The target is growth arrest and DNA damage-inducible protein GADD45 alpha: MCNMTFEEPSGDNATERMDSVASALEDVLSAALPQGCITVGVYEAAKSLNVDPDDVVLCLLATDEEDVQDVALQIHFTLIQAFCCENDINILRVNNMQRLAEILGGMKPGGEPMDLHCVLVTNPQSSTWKDPALSKLNRFCRDSRVLDQWVPVINLPER

The starting design is a 64-residue minibinder: SNRSLAFQQRYARFVRRRLPRYFPEDELDEISYYAFLYPATDDPDEFVRNMDKIMEIYERYKNQ

The predicted pose of the binder on its target:
């Protein structure tokens, strides 16, 4: 009789943790958007990171399946990841770009397509952002680094 | 500041470990001037310019 008892977290607990983290991400984005604390676009993000990295509380990298083969995008991602990791900026990958676009609601005036490959969340000016959802994301990032996963992935579920 | 220099050195090491998968080895010295001289500056556009330069190098060699 095999006594190799491998007690995995129950599937419900692991799924509930990812659902909780994904919900926290949605909450952070939804709160930050009306405050003007969202920067969208790879180049726009790189400029903000360069100018004031201490103002950035979260960086998201998002791809769809076709983006994985885009070497130019992967080079940009590499440079942004390096910057965030070395400046202690929490950085995540998001793998449902359509859901991300729904949450952000077409930010750019004039109807131009948004470059959602990189999204920054910054602090509101002159306020202390004490947000339980952001705290949950920060803990998720910290726990992921303990497991040597410096850029963890969040699955944003469909509505 | 000494902290800023230490961050730049760690950034360069991080990029040096990952960026070579996209470039041939004989180009890594040219890439290093742009990937490793890096963004902690009074110049708000330097990170973007360095990204653009690295992309110029990539496009040049991709199309040979």
């Amino acid at each position: 009789m095999c006594n190799m008892t491998f007690e995995e977290p129950s599937g419900d607990n692991a799924t509930e943790r990812m659902d909780s983290v994904a919900s926290a991400l949605e909450d952070v984005l939804s709160a930050a958007l009306p405050q003007g604390c969202i920067t969208v676009g790879v180049y726009e993000a790189a400029k903000s990171l360069n100018v004031d990295p201490d103002d950035v509380v979260l960086c998201l990298l998002a791809t769809d399946e076709e983006d994985v083969q885009d070497v130019a995008l992967q080079i940009h991602f590499t440079l942004i990841q390096a910057f965030c990791c070395e400046n202690d900026i929490n950085i995540l990958r998001v793998n449902n770009m359509q859901r991300l676009a729904e949450i952000l609601g077409g930010m750019k005036p004039g109807g131009e397509p948004m470059d959602l490959h990189c999204v920054l969340v910054t602090n509101p000016q002159s306020s202390t952002w004490k947000d339980p959802a952001l705290s949950k994301l920060n803990r998720f990032c910290r726990d992921s680094r303990v497991l040597d996963q410096w850029v963890p992935v969040i699955n944003l579920p469909e509505r | 500041s000494n902290r800023s220099l230490a961050f730049q050195q760690r950034y360069a090491r991080f990029v040096r470990r990952r960026l070579p998968r996209y470039f041939p080895e004989d180009e890594l010295d040219e890439i290093s001037y742009y990937a490793f001289l890096y963004p902690a500056t009074d110049d708000p556009d330097e990170f973007v310019r360095n990204m653009d330069k690295i992309m110029e190098i990539y496009e040049r060699y991709k199309n040979q």

The site is mostly helical. One stretch of the target presents Tyr43, Ala46, Lys47 and Asn50. Another presents the nonpolar Val71, Ile75, Leu79, Ala82 and Phe83, followed by the acidic Glu86. The binder meets this surface mainly with its first and third helices and the loop after helix 1.

All structures and binding effects described here are computed, not measured. Each mutant is made from the running best and compared with it.

## Mutant 1: Ala40Ile/Tyr58Phe

The prediction is that Ala40Ile/Tyr58Phe weakens binding. In binder helix 2, Ala40 grazes the target's Asn50, while isoleucine finds no lasting partner. In helix 3, the ring at position 58 loses its hydroxyl but still lies against the target's Val71 and Ile75. Binder Phe47 and Asp52 lose their packing against target Leu79 and Tyr43, respectively. Neither swap can be blamed alone, and the starting design stays.

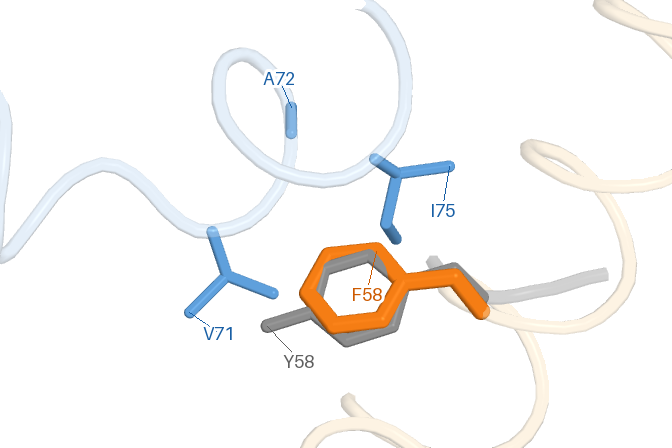
Tyr58Phe beside target Val71, Ala72 and Ile75, with the old side chain gray, the new one orange and target residues blue. Here and below, any dashes link polar atoms that lie close in one sampled model; only those that persist from model to model count as bonds in the text.

## Mutant 2: Tyr58Glu

When Tyr58Glu is modeled, the complex is greatly destabilized, and the binder cannot be placed reliably. Tyrosine covers the target's Val71 and Ile75, a nonpolar patch that probably cannot repay the cost of drawing a carboxylate out of water. Tyr58 is retained.

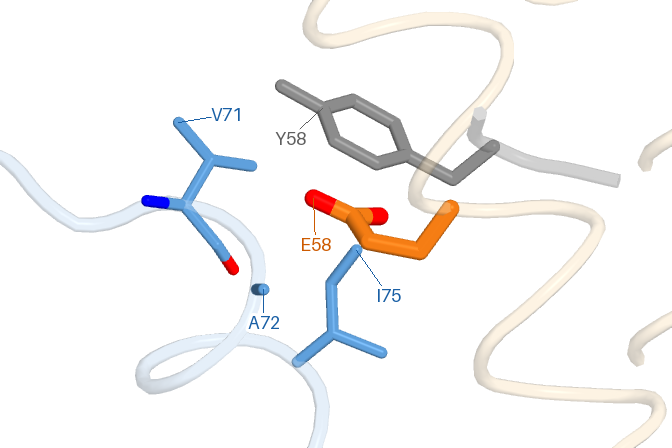
Tyr58Glu near target Val71, Ala72 and Ile75, with the mutant laid onto the earlier design's pose.

## Mutant 3: Arg18Glu

It would seem that Arg18Glu leaves predicted affinity higher. Both side chains at this helix 1 position only brush the target's Thr78, and although binder Phe14 gains a contact with target Val151, the contacts offer no clear explanation. The mutant becomes the running best.

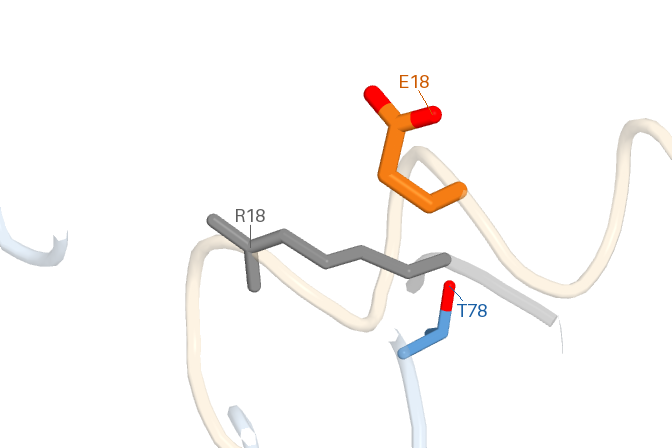
Arg18Glu beside target Thr78.

## Mutant 4: Phe23Tyr/Met51Ile

Phe23Tyr/Met51Ile is expected to weaken binding sharply. The binder's loop residue Phe23 rests on target Ile75, a contact tyrosine does not hold. In helix 3, Met51 spans the target's Ala46, His76 and Leu79, whereas the shorter, branched isoleucine reaches only Leu79. The whole binder also shifts. Either loss of packing could be responsible, and both swaps are dropped.

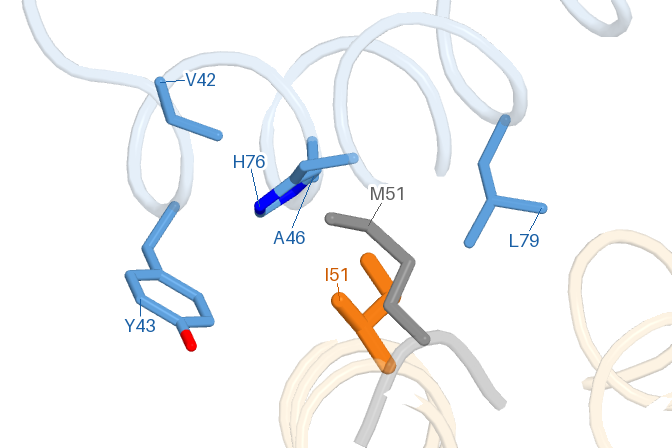
Met51Ile among target Val42, Tyr43, Ala46, His76 and Leu79.

## Mutant 5: Phe14Arg/Tyr38Ser

With Phe14Arg/Tyr38Ser, the modeled complex is greatly stabilized. In helix 1, Phe14 touches the target's Gln81, Cys85, Trp150 and Val151. Arginine instead lies along Ala82, Cys85 and Glu86, forming a salt bridge with the last. In helix 2, Tyr38 leans on that same glutamate, while serine only skims target Asn50.

Binder Phe7 also settles against target Phe83 and Glu86. The new charge pair plausibly helps, though the two swaps are not separated here. Both are carried forward.

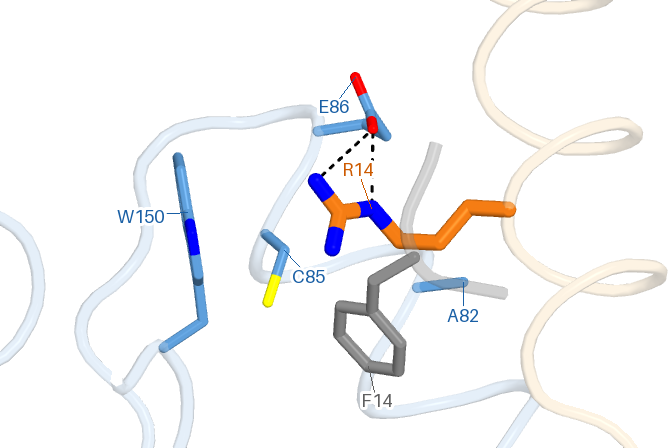
Phe14Arg near target Ala82, Cys85, Glu86 and Trp150, with the old binder laid onto the new pose.

## Mutant 6: Asp26Lys

Asp26Lys appears to leave computed affinity about where it was. Neither residue at this helix 2 position keeps in contact with the target, which probably explains why reversing the charge matters so little. The swap is not kept.

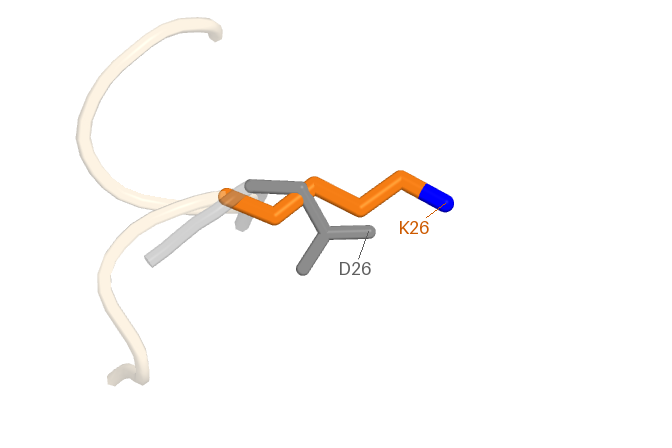
Asp26Lys, with no target residue close enough to be drawn.

## Mutant 7: Phe7Thr

The prediction is that Phe7Thr weakens binding. From helix 1, the phenyl ring lies across the target's Phe83, Glu86 and Asn87. Threonine loses Phe83 and hardly reaches the other two, suggesting that it is too small to cover this patch. Phe7 stays.

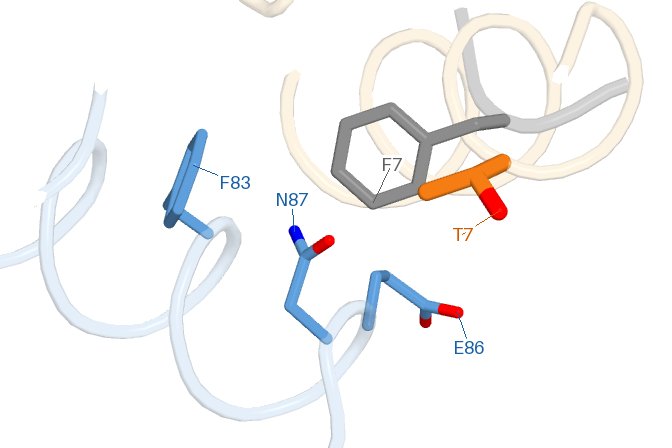
Phe7Thr beside target Phe83, Glu86 and Asn87.

## Mutant 8: Arg10His/Phe47Glu

When Arg10His/Phe47Glu is modeled, the complex is severely destabilized, with no dependable binding arrangement. The helix 1 swap removes an arginine that pairs with target Glu86. The helix 3 swap puts a charge where a ring fits among the target's Ala46, Asn50 and Phe83. Either could be costly, and neither is kept.

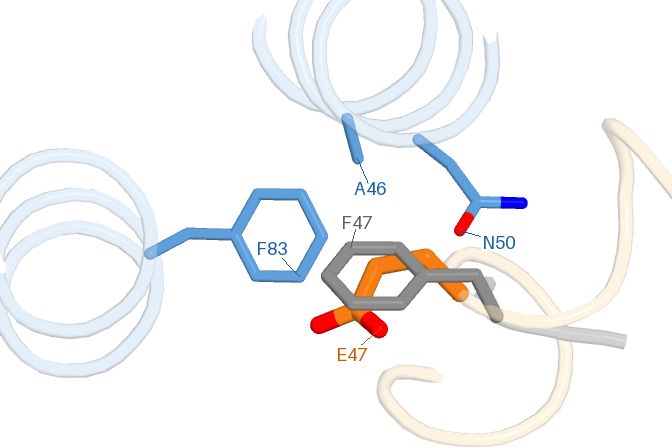
Phe47Glu with target Ala46, Asn50 and Phe83.

## Mutant 9: Asn2Glu/Val48Ile

It would seem that Asn2Glu/Val48Ile leaves predicted affinity essentially unchanged. Near the binder's amino terminus, glutamate gives up the contact of Asn2 with target Phe83. In helix 3, isoleucine keeps valine's contacts with target Tyr43 and Lys47 and adds Ala46. The effects may be small or may cancel, and the running best stands.

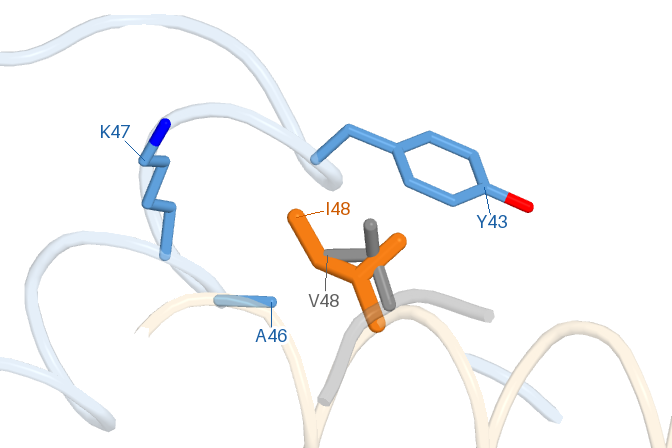
Val48Ile beside target Tyr43, Ala46 and Lys47.

## Mutant 10: Arg14Glu

Arg14Glu is expected to weaken binding. Glutamate still touches the target's Ala82, but the salt bridge to Glu86 gives way to two neighboring negative charges. Lost attraction and added repulsion are the likely causes, so Arg14 stays.

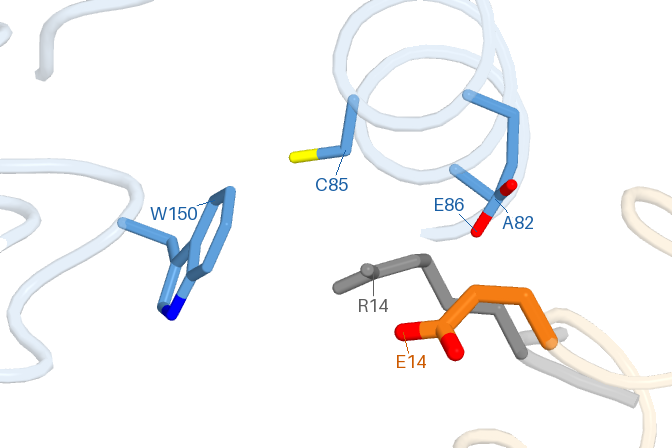
Arg14Glu near target Ala82, Cys85, Glu86 and Trp150.

## Mutant 11: Thr41Gln/Met55Trp

With Thr41Gln/Met55Trp, the modeled complex is strongly destabilized. The binder's loop residue Thr41 makes a backbone hydrogen bond to target Asn50, which is lost with glutamine. In helix 3, Met55 nestles among the target's Ala72, Ile75 and His76, while the bulkier tryptophan trades His76 for Val71. The cost cannot be divided between the swaps, and both are discarded.

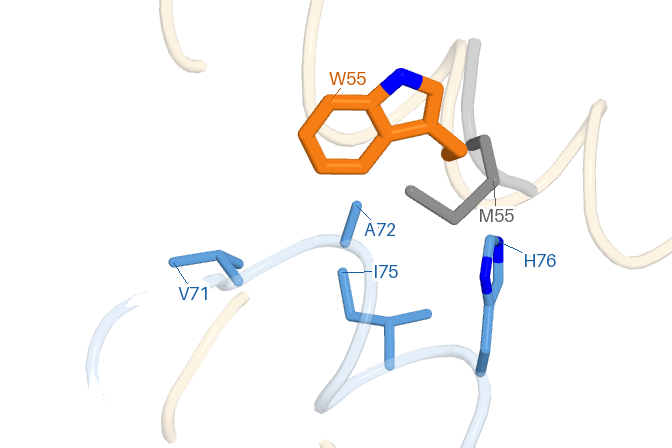
Met55Trp among target Val71, Ala72, Ile75 and His76.

## Mutant 12: Met55Phe

Met55Phe appears to leave computed affinity lower. Of methionine's target partners, Ala72, Ile75 and His76, the ring keeps only Ala72, and binder Leu19 also parts from Ile75. Together with the tryptophan mutant, this suggests that a flexible chain fits here better than a rigid ring. Met55 remains.

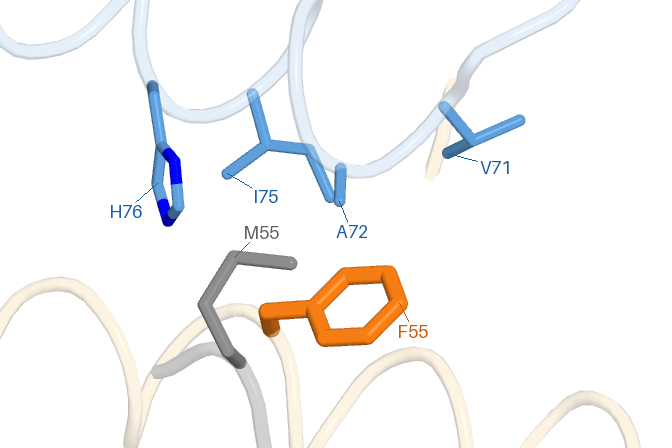
Met55Phe among target Val71, Ala72, Ile75 and His76.

## Mutant 13: Phe7Asn

The prediction is that Phe7Asn greatly weakens binding. Like threonine, asparagine loses the target's Phe83 and makes only glancing contact with Glu86 and Asn87. Both results point to a need for a large nonpolar surface, though the contacts do not explain why asparagine fares worse. The swap is dropped.

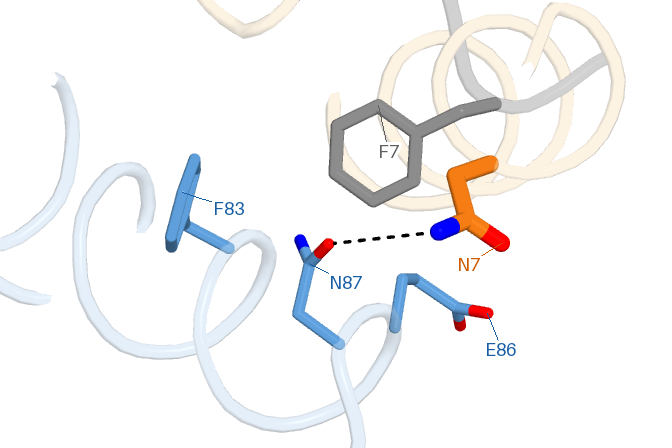
Phe7Asn beside target Phe83, Glu86 and Asn87.

## Mutant 14: Arg14Asn

When Arg14Asn is modeled, the complex is destabilized. Asparagine still meets the target's Ala82 and Glu86, but it loses Cys85 and offers Glu86 a hydrogen bond in place of a salt bridge. A short, neutral donor apparently cannot replace the reach and charge of arginine, which is retained.

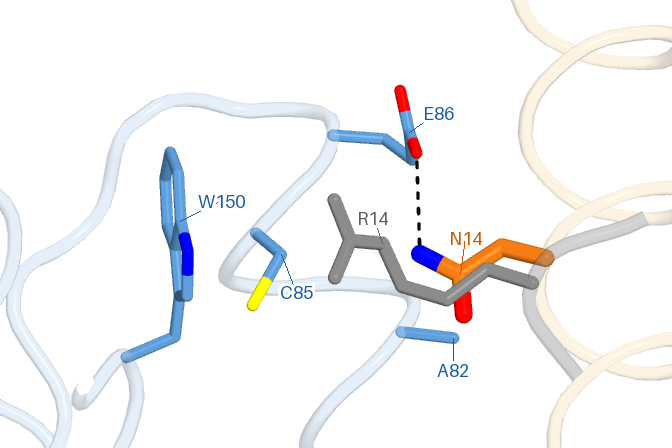
Arg14Asn near target Ala82, Cys85, Glu86 and Trp150.

## Mutant 15: Arg10Glu

It would seem that Arg10Glu leaves predicted affinity far lower. The salt bridge to target Glu86 disappears, and the new glutamate lies against target Trp150. Binder Phe7 also leaves the target's Phe83 and Glu86 for Asp88, Arg145 and Trp150. Arg10 therefore probably helps hold helix 1 in position, and it stays.

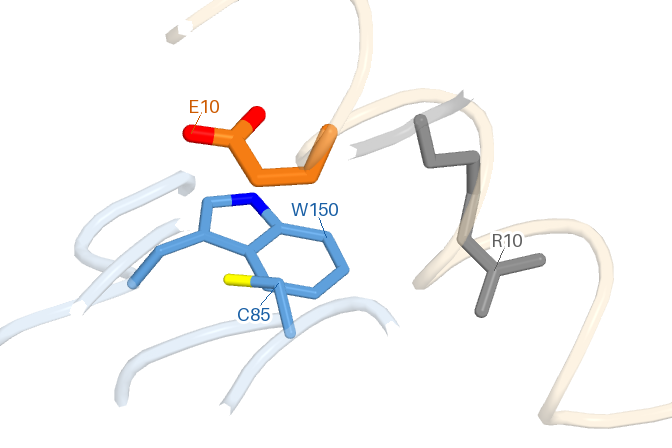
Arg10Glu near target Cys85 and Trp150, with the old binder laid onto the new pose.

## Mutant 16: Ser38Met

Ser38Met is expected to strengthen binding. Serine scarcely reaches the target's Asn50, whereas methionine extends from helix 2 to target Leu79. Its long nonpolar chain probably buries more of that leucine, alongside binder Val15, Met51 and Ile54. This mutant becomes the running best.

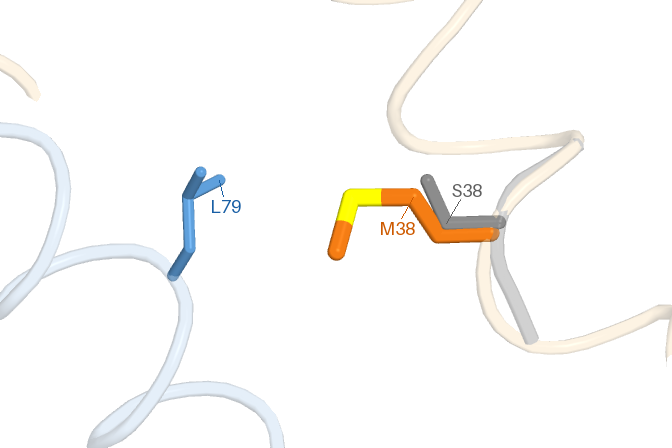
Ser38Met beside target Leu79.

## Mutant 17: Val48Gln

With Val48Gln, the modeled complex is about as stable as before. Glutamine keeps valine's contacts with target Tyr43 and Lys47 and adds a hydrogen bond to the lysine, but binder Asp45 loses its salt bridge to that residue. Elsewhere, binder Asn2 gains hydrogen bonds while Tyr22 and Pro44 lose some packing. Gains and losses may balance, and the swap is not adopted.

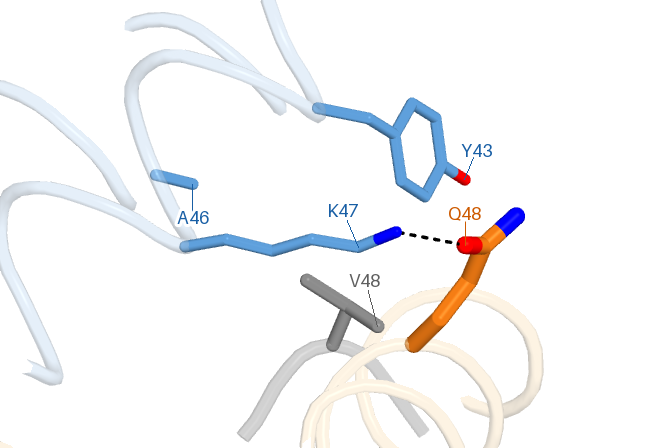
Val48Gln beside target Tyr43, Ala46 and Lys47.

## The final design and what the target favors

The best design overall is mutant 16: SNRSLAFQQRYARRVRRELPRYFPEDELDEISYYAFLMPATDDPDEFVRNMDKIMEIYERYKNQ

It differs from the start by Phe14Arg/Arg18Glu/Tyr38Met and is predicted to bind far better, through a confidently modeled interface.

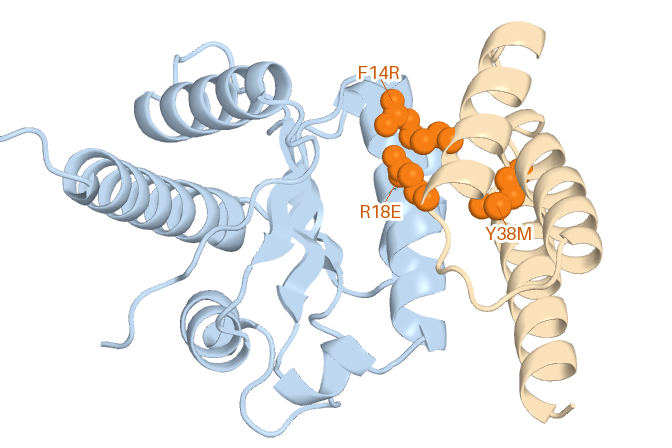
The whole final complex, with the target pale blue, the binder pale orange and the side chains that differ from the start as orange spheres.

The predictions favor a binder that covers the target's nonpolar stretch from Val71 to Phe83 and brings positive charge to Glu86. In binder helix 1, this means arginines at positions 10 and 14 and a large nonpolar ring at 7. Glutamate is preferred to arginine at 18, for unclear reasons. Flexible methionines suit position 38, against target Leu79, and position 55, against target Ala72, Ile75 and His76, while tyrosine suits 58.

Binder Phe23, Thr41, Phe47 and Met51 also appear worth keeping, although that evidence comes only from paired swaps. Positions 26 and 48 tolerate the changes tried. The predictions disfavor acidic residues facing target Glu86, a carboxylate against the nonpolar stretch, small polar residues at binder position 7 and aromatic rings at 55.